Biochemist: The target is a DUF2188 domain-containing protein from Caulobacter, with this sequence: MFRYLVFPASDGWRVRLENDDRSLRFDTLQSAERRARWLSMRAAVQGAESEILLLDDAGATVGRWRGERYESLRPFIVVAA

The starting nanobody, numbered sequentially along its chain, is: QVKLEESGGGLVQAGGSLRLSCAASGRTSSLDFGGWFRQTPGKERELVAAIYLNDGRSHYADSVKGRFTISRDNAKSTVYLQMNSLKPEDTAVYYCAADGEYSETMYWGPGTQVTVSS

Structural biologist: Every structure and outcome here is a computed prediction, not a laboratory measurement.

Biochemist: What happens when the nanobody takes G34Q in CDR1 and M106Y in CDR3?

Structural biologist: The modelled interface deteriorates. Originally, Gly34 grazes the target's Trp38, while Met106 rests against its Arg35 and Trp38. The mutant has no reliable bound pose. Either larger side chain might crowd Trp38, but the two changes can't be judged separately.

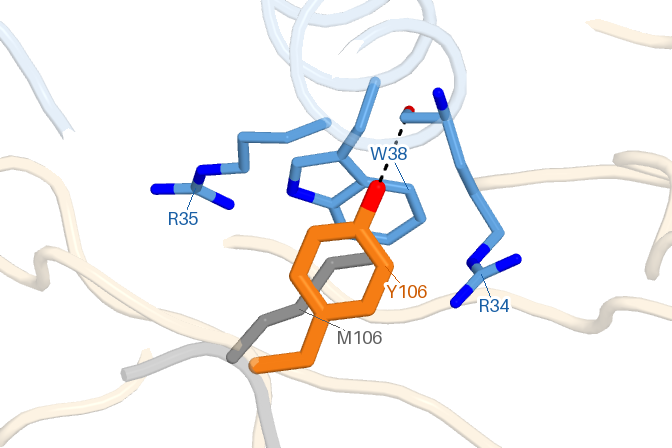
M106Y is shown near the target's Arg34, Arg35 and Trp38, with the old side chain gray, the new one orange and target residues blue. Here and below, any dashes link polar atoms that lie close in one sampled model; the text goes by what most predictions agree on, which may be fewer bonds.

Biochemist: What about E104D, in CDR3?

Structural biologist: Predicted binding is essentially unchanged. Asp104 keeps the backbone hydrogen bond that Glu104 makes to the target's Arg35, adds a salt bridge to Arg22 and leans on Leu24. However, the nanobody's Ser103 loses its own backbone bond to Arg35, so gain and loss may cancel. The starting design remains the running best.

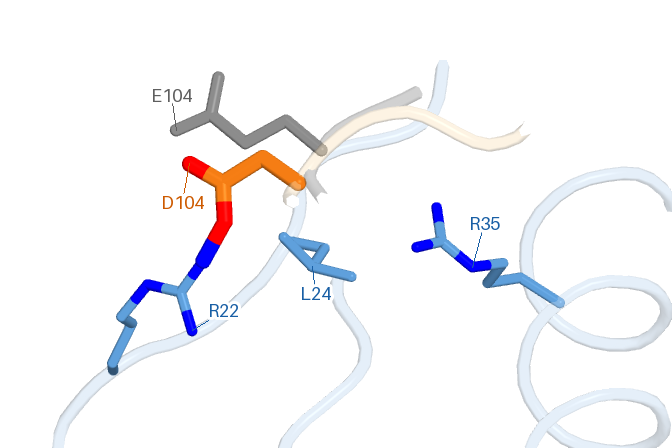
E104D is shown with the target's Arg22, Leu24 and Arg35.

Biochemist: And D99T, in the same loop?

Structural biologist: That is predicted to diminish binding. Asp99 forms salt bridges with the target's Arg35 and Arg42, and both packs against and hydrogen-bonds to Trp38. With threonine, the placement becomes uncertain. Its uncharged, branched side chain probably can't reproduce that network.

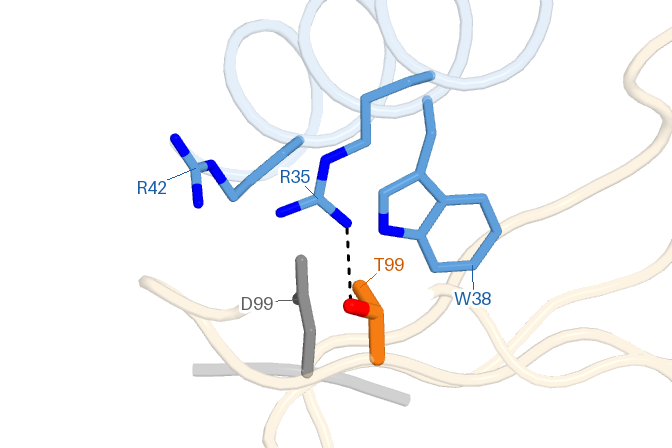
D99T is shown with the target's Arg35, Trp38 and Arg42.

Biochemist: How does F33E in CDR1 fare?

Structural biologist: The modelled interface deteriorates sharply. Phe33 lies against Trp38, Met41, Arg42 and Val45 on a target helix, and no dependable pose emerges with glutamate. Despite the nearby arginine, this patch is largely nonpolar, so it likely suits a ring better than a charge that needs water.

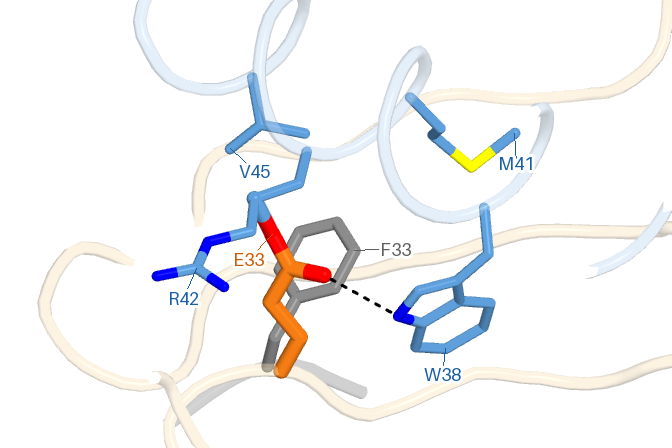
F33E is shown with the target's Trp38, Met41, Arg42 and Val45.

Biochemist: Suppose CDR3 takes G100F.

Structural biologist: The modelled interface is about as good as before. Glycine only brushes the target's Arg42, and phenylalanine does no more, so the ring apparently finds little to cover. Elsewhere, the nanobody's Tyr52 stops packing on the target's Val45. The change isn't kept.

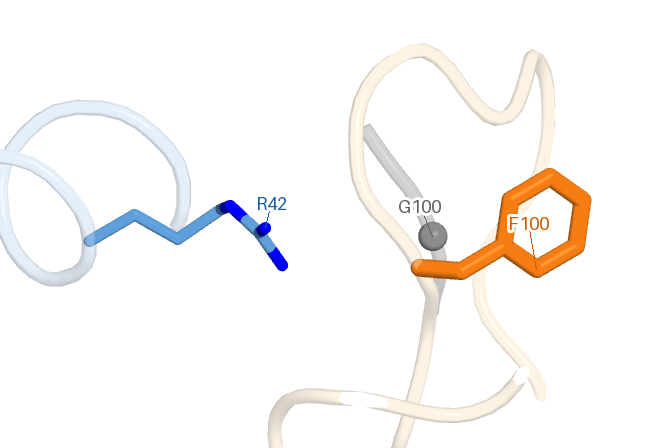
G100F is shown with the target's Arg42.

Biochemist: What does D99E do?

Structural biologist: It diminishes predicted binding. Aspartate's links to the target's Arg35, Trp38 and Arg42 give way to a complex that can't be placed with confidence. Glutamate has the same charge but an extra methylene, which suggests that reach matters here as well as charge.

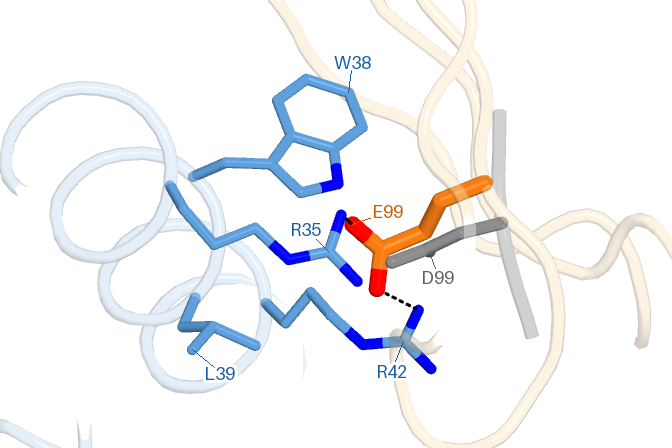
D99E is shown with the target's Arg35, Trp38, Leu39 and Arg42.

Biochemist: What about D32H in CDR1 together with A50I in CDR2?

Structural biologist: The modelled interface improves greatly, and this mutant becomes the running best. Asp32 has a salt bridge to the target's Arg42, whereas His32 makes no lasting contact. Ala50 only skims the target's Met41 and Val45, while Ile50 packs against those, Trp38 and Arg42. Meanwhile, the nanobody's Phe33 stops packing on Met41 and Val45, and its Asp99 loses the bridge to Arg35. The added nonpolar contact is a tempting explanation, but this pair alone can't show which change helps.

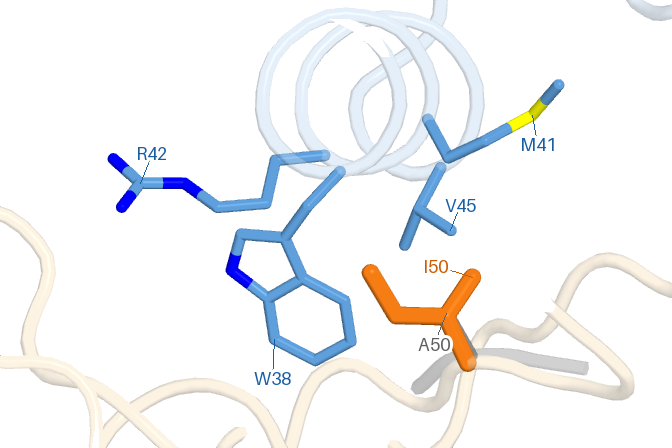
A50I is shown with the target's Trp38, Met41, Arg42 and Val45.

Biochemist: On that background, how do F33L and G34R do in CDR1?

Structural biologist: They are predicted to diminish binding severely. In the running best, Phe33 covers the target's Trp38, Arg42 and Gln46, and Gly34 just reaches Trp38. The mutant's pose is unreliable. Leucine offers less flat surface, and arginine brings bulk and positive charge toward an arginine-rich helix, so either could be responsible.

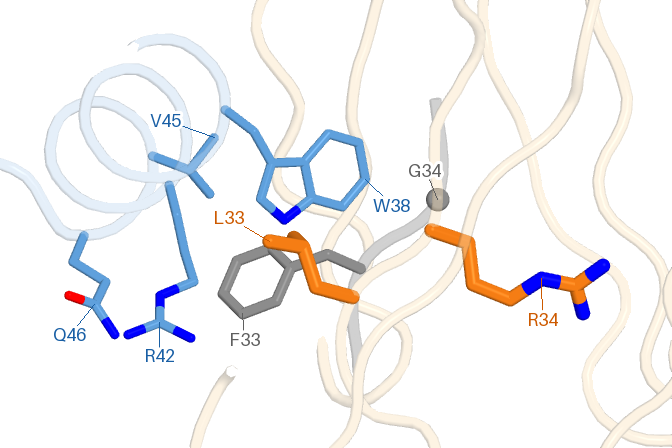
F33L and G34R are shown with the target's Trp38, Arg42, Val45 and Gln46.

Biochemist: And I50D with S58A, both in CDR2?

Structural biologist: Again the modelled interface deteriorates badly, leaving no trustworthy pose. Ile50 sits against the target's Trp38, Met41, Arg42 and Val45, whereas Ser58 hardly meets Val45. Burying a carboxylate in that greasy patch is the likelier problem, though the changes aren't separated.

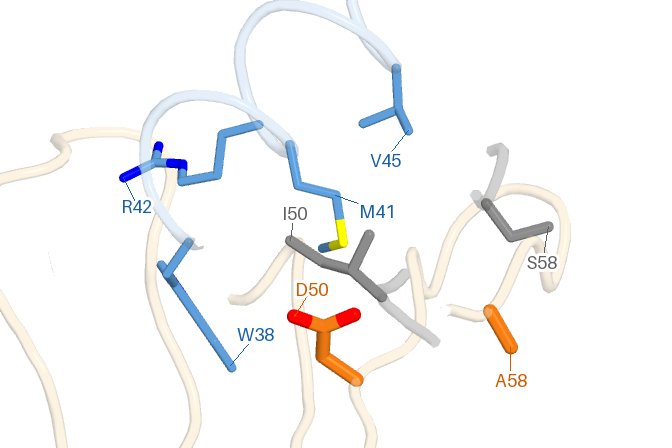
I50D and S58A are shown with the target's Trp38, Met41, Arg42 and Val45.

Biochemist: What comes of G35I in CDR1 plus D99K in CDR3?

Structural biologist: Predicted binding diminishes steeply. Gly35 lies at the edge of the target's Trp38, while Asp99 engages that ring and pairs with Arg42. The mutant can't be positioned reliably. Lysine would swap attraction to Arg42 for repulsion, and isoleucine may crowd the tryptophan; either or both could matter.

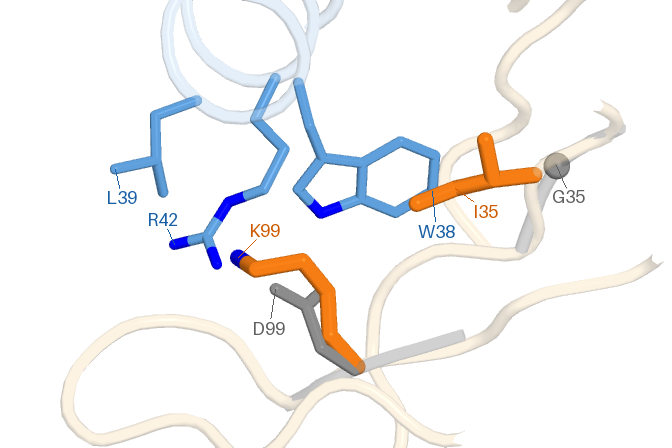
D99K and G35I are laid onto the earlier design's pose, with the target's Trp38, Leu39 and Arg42.

Biochemist: What if I50A puts the original alanine back?

Structural biologist: That is predicted to boost binding, giving a new running best. Ala50 still packs against the target's Trp38 and Met41, but gives up isoleucine's contacts with Arg42 and Val45. In CDR3, Ser103 gains a backbone hydrogen bond to the target's Arg35, while Glu104 loses its own, along with its packing on Leu24. A smaller side chain may let the helix settle more comfortably.

Only D32H now differs from the start, so it earns the credit for the earlier gain. The contacts don't explain why, since His32 has no steady partner.

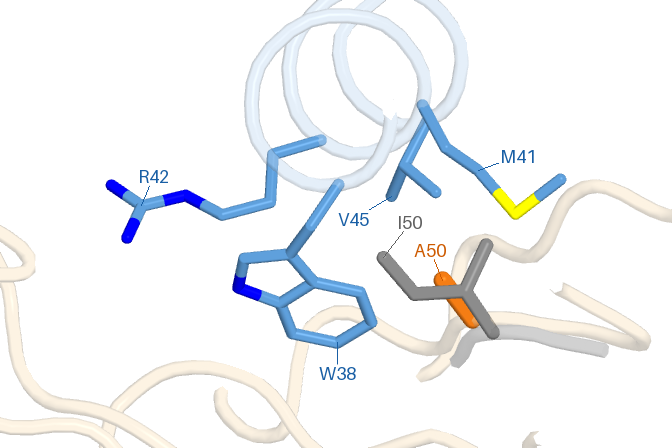
I50A is shown with the target's Trp38, Met41, Arg42 and Val45.

Biochemist: How about F33L combined with E104K?

Structural biologist: The modelled interface deteriorates a great deal, and no convincing pose remains. Phe33 spans the target's Trp38, Arg42, Val45 and Gln46, while Glu104 sits loosely by Arg22, Leu24 and Arg35. Losing the aromatic ring could hurt, as could putting lysine near those arginines. Leucine hasn't appeared on its own, so the blame stays open.

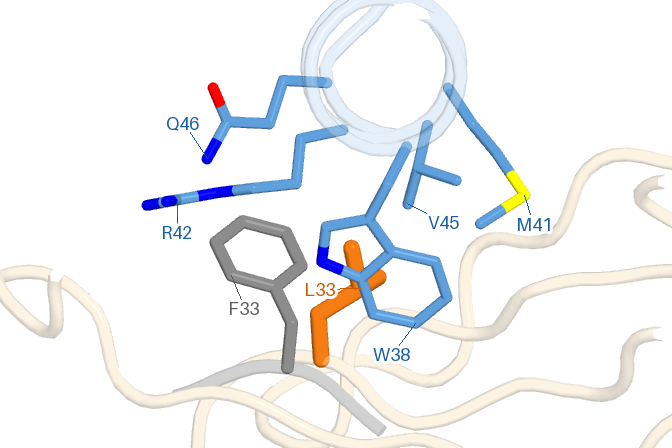
F33L is shown with the target's Trp38, Met41, Arg42, Val45 and Gln46.

Biochemist: And D55N in CDR2 with E104D?

Structural biologist: Together they diminish predicted binding. Position 55 has no stable target contact either way. Asp104 comes closer than glutamate, packing on the target's Leu24 and making a backbone hydrogen bond to Arg35. But the nanobody's Gly100 and Glu101 lose their backbone bonds to Arg42, and its His59 slips off Val45. Those losses may outweigh the gain. E104D alone is neutral in the starting design, but that doesn't establish D55N as the cause here.

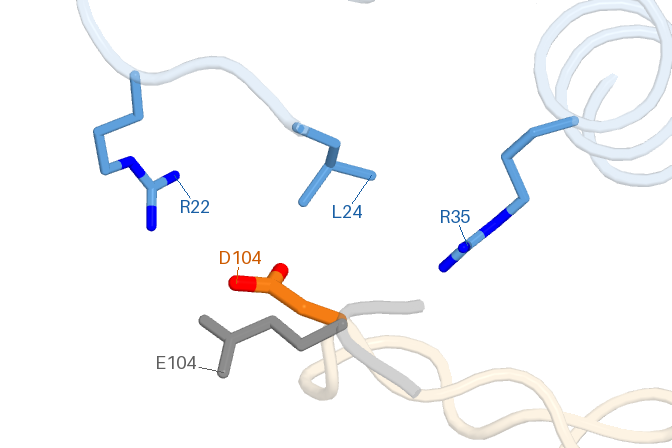
E104D is shown with the target's Arg22, Leu24 and Arg35.

Biochemist: What do Y52N in CDR2 and S103D in CDR3 do?

Structural biologist: The modelled interface deteriorates. Tyrosine and asparagine alike only graze the target's Val45 and Gln46. Ser103 has a backbone hydrogen bond to the target's Arg35, whereas Asp103 finds no steady partner despite its complementary charge. The nanobody's Arg57 gains packing on Gln46 and its Glu104 a backbone bond to Arg35, apparently without compensating. Neither change can be singled out.

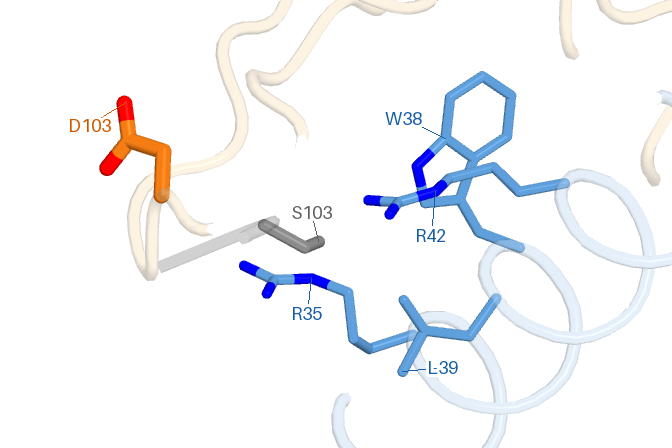
S103D is shown with the target's Arg35, Trp38, Leu39 and Arg42.

Biochemist: What about G35Y by itself?

Structural biologist: It is predicted to diminish binding drastically. Gly35 makes only glancing contact with the target's Trp38, and with tyrosine the pose becomes uncertain. The missing side chain may be what leaves room for the tryptophan, which would also fit the result for the mutant containing G35I.

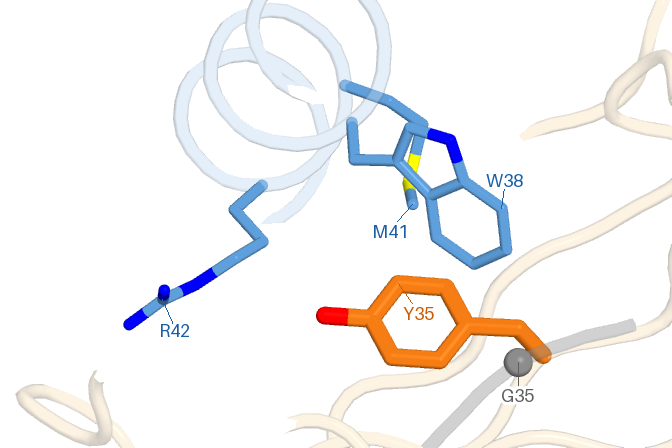
G35Y is shown with the target's Trp38, Met41 and Arg42.

Biochemist: And A50L with R57W, in CDR2?

Structural biologist: The modelled interface deteriorates markedly, with no secure placement. Ala50 fits against the target's Trp38 and Met41, and Arg57 lightly touches Val45 and Gln46. Leucine may overfill a site where alanine already does better than isoleucine, but the bulky tryptophan could also contribute.

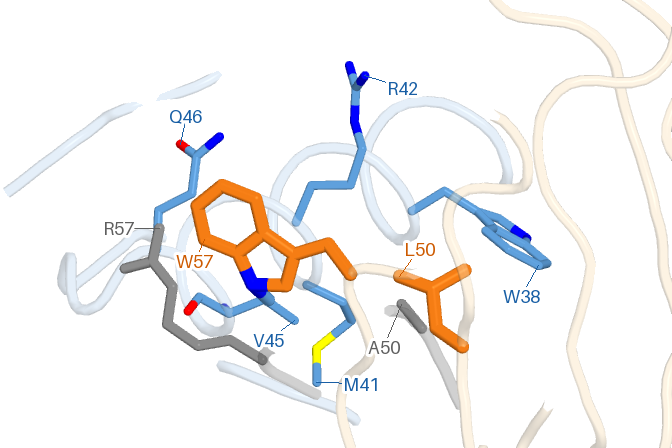
A50L and R57W are shown with the target's Trp38, Met41, Arg42, Val45 and Gln46.

Biochemist: How does G100Q fare?

Structural biologist: Predicted binding diminishes substantially. Gln100 preserves glycine's backbone hydrogen bond to the target's Arg42. Along the loop, Ser103 loses its backbone bond to the target's Arg35, and Glu104 gains packing on Leu24. These small shifts don't explain so large a drop. Phenylalanine is tolerated here in the starting design, so I can't say that glycine is always required.

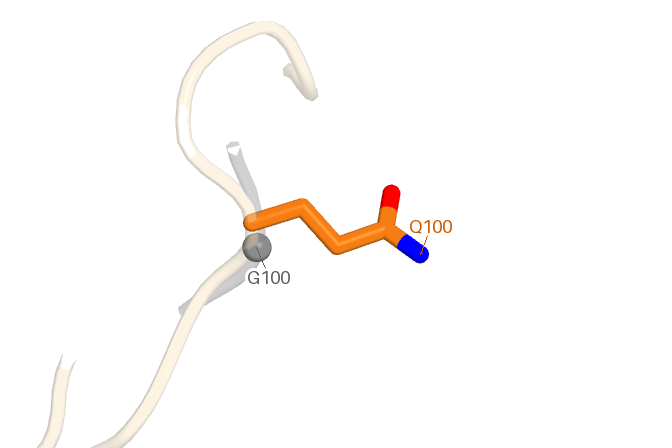
G100Q is shown with no target residue close enough to be drawn.

Biochemist: What happens with F33W?

Structural biologist: The modelled interface improves, and this mutant becomes the running best. Trp33 rests on the same target residues as phenylalanine: Trp38, Arg42, Val45 and Gln46. The nanobody's Asp99 stops packing against Arg42 but keeps its salt bridge. The broader indole ring probably covers this stretch of helix more fully.

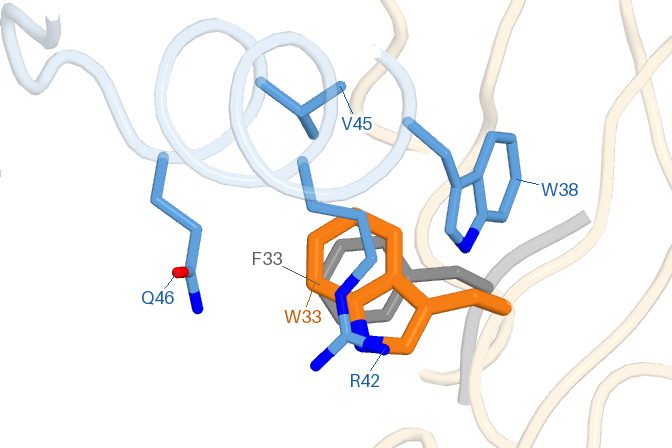
F33W is shown with the target's Trp38, Arg42, Val45 and Gln46.

Biochemist: And D99E, now with His32 and Trp33 in place?

Structural biologist: It is predicted to diminish binding heavily. Glu99 keeps aspartate's hydrogen bond and packing with the target's Trp38 and its salt bridge to Arg42, and even adds packing on Arg42. However, the nanobody's Gly100 and Glu101 lose their backbone bonds to Arg42, and Ser103 loses a hydrogen bond to Arg35, while Glu104 gains packing on Leu24. The longer side chain seems to push the rest of CDR3 out of position.

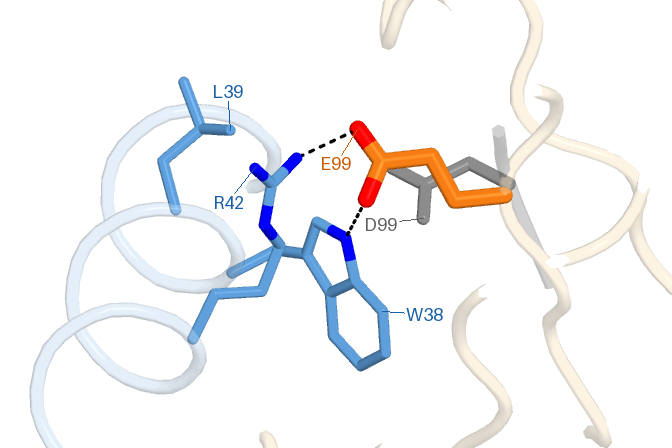
D99E is shown with the target's Trp38, Leu39 and Arg42.

Biochemist: Which design comes out best overall?

Structural biologist: The one carrying D32H and F33W. Its modelled interface is confident and greatly improved over the start. Its sequence is: QVKLEESGGGLVQAGGSLRLSCAASGRTSSLHWGGWFRQTPGKERELVAAIYLNDGRSHYADSVKGRFTISRDNAKSTVYLQMNSLKPEDTAVYYCAADGEYSETMYWGPGTQVTVSS

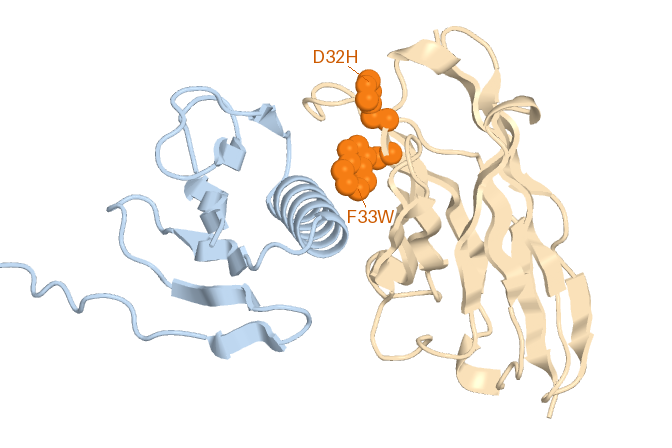
The whole final complex is shown with the target pale blue, the nanobody pale orange and the side chains that differ from the start as orange spheres.

Biochemist: So what does this target want from a binder?

Structural biologist: The predictions favor nonpolar cover for the helix around the target's Trp38. The nanobody's Trp33, Phe37, Leu47, Ala50 and Met106 all pack against that residue, with His59 on the target's Met41, Ala44 and Val45. Position 33 does best with a large aromatic ring, position 50 with a small alanine, and positions 34 and 35 appear best left as glycine. Histidine is favored over aspartate at 32, for reasons the contacts don't reveal.

The target's arginines call for precisely placed polar partners. The nanobody's short, acidic Asp99 links Trp38 and Arg42, the backbone at Gly100 and Glu101 also holds Arg42, and Ser103 hydrogen-bonds to Arg35. From the framework, Glu44 pairs with the target's Arg34 and Trp108 packs against it, although neither position is varied here.

The predictions argue against charge on the nonpolar patch, bulk at 35 or 50, glutamine at 100, and replacing Asp99, even with glutamate. Added positive charge near the arginines also looks unfavorable, though that evidence comes only from paired changes. Above all, they favor keeping the surrounding fit intact over gaining an extra contact at one position.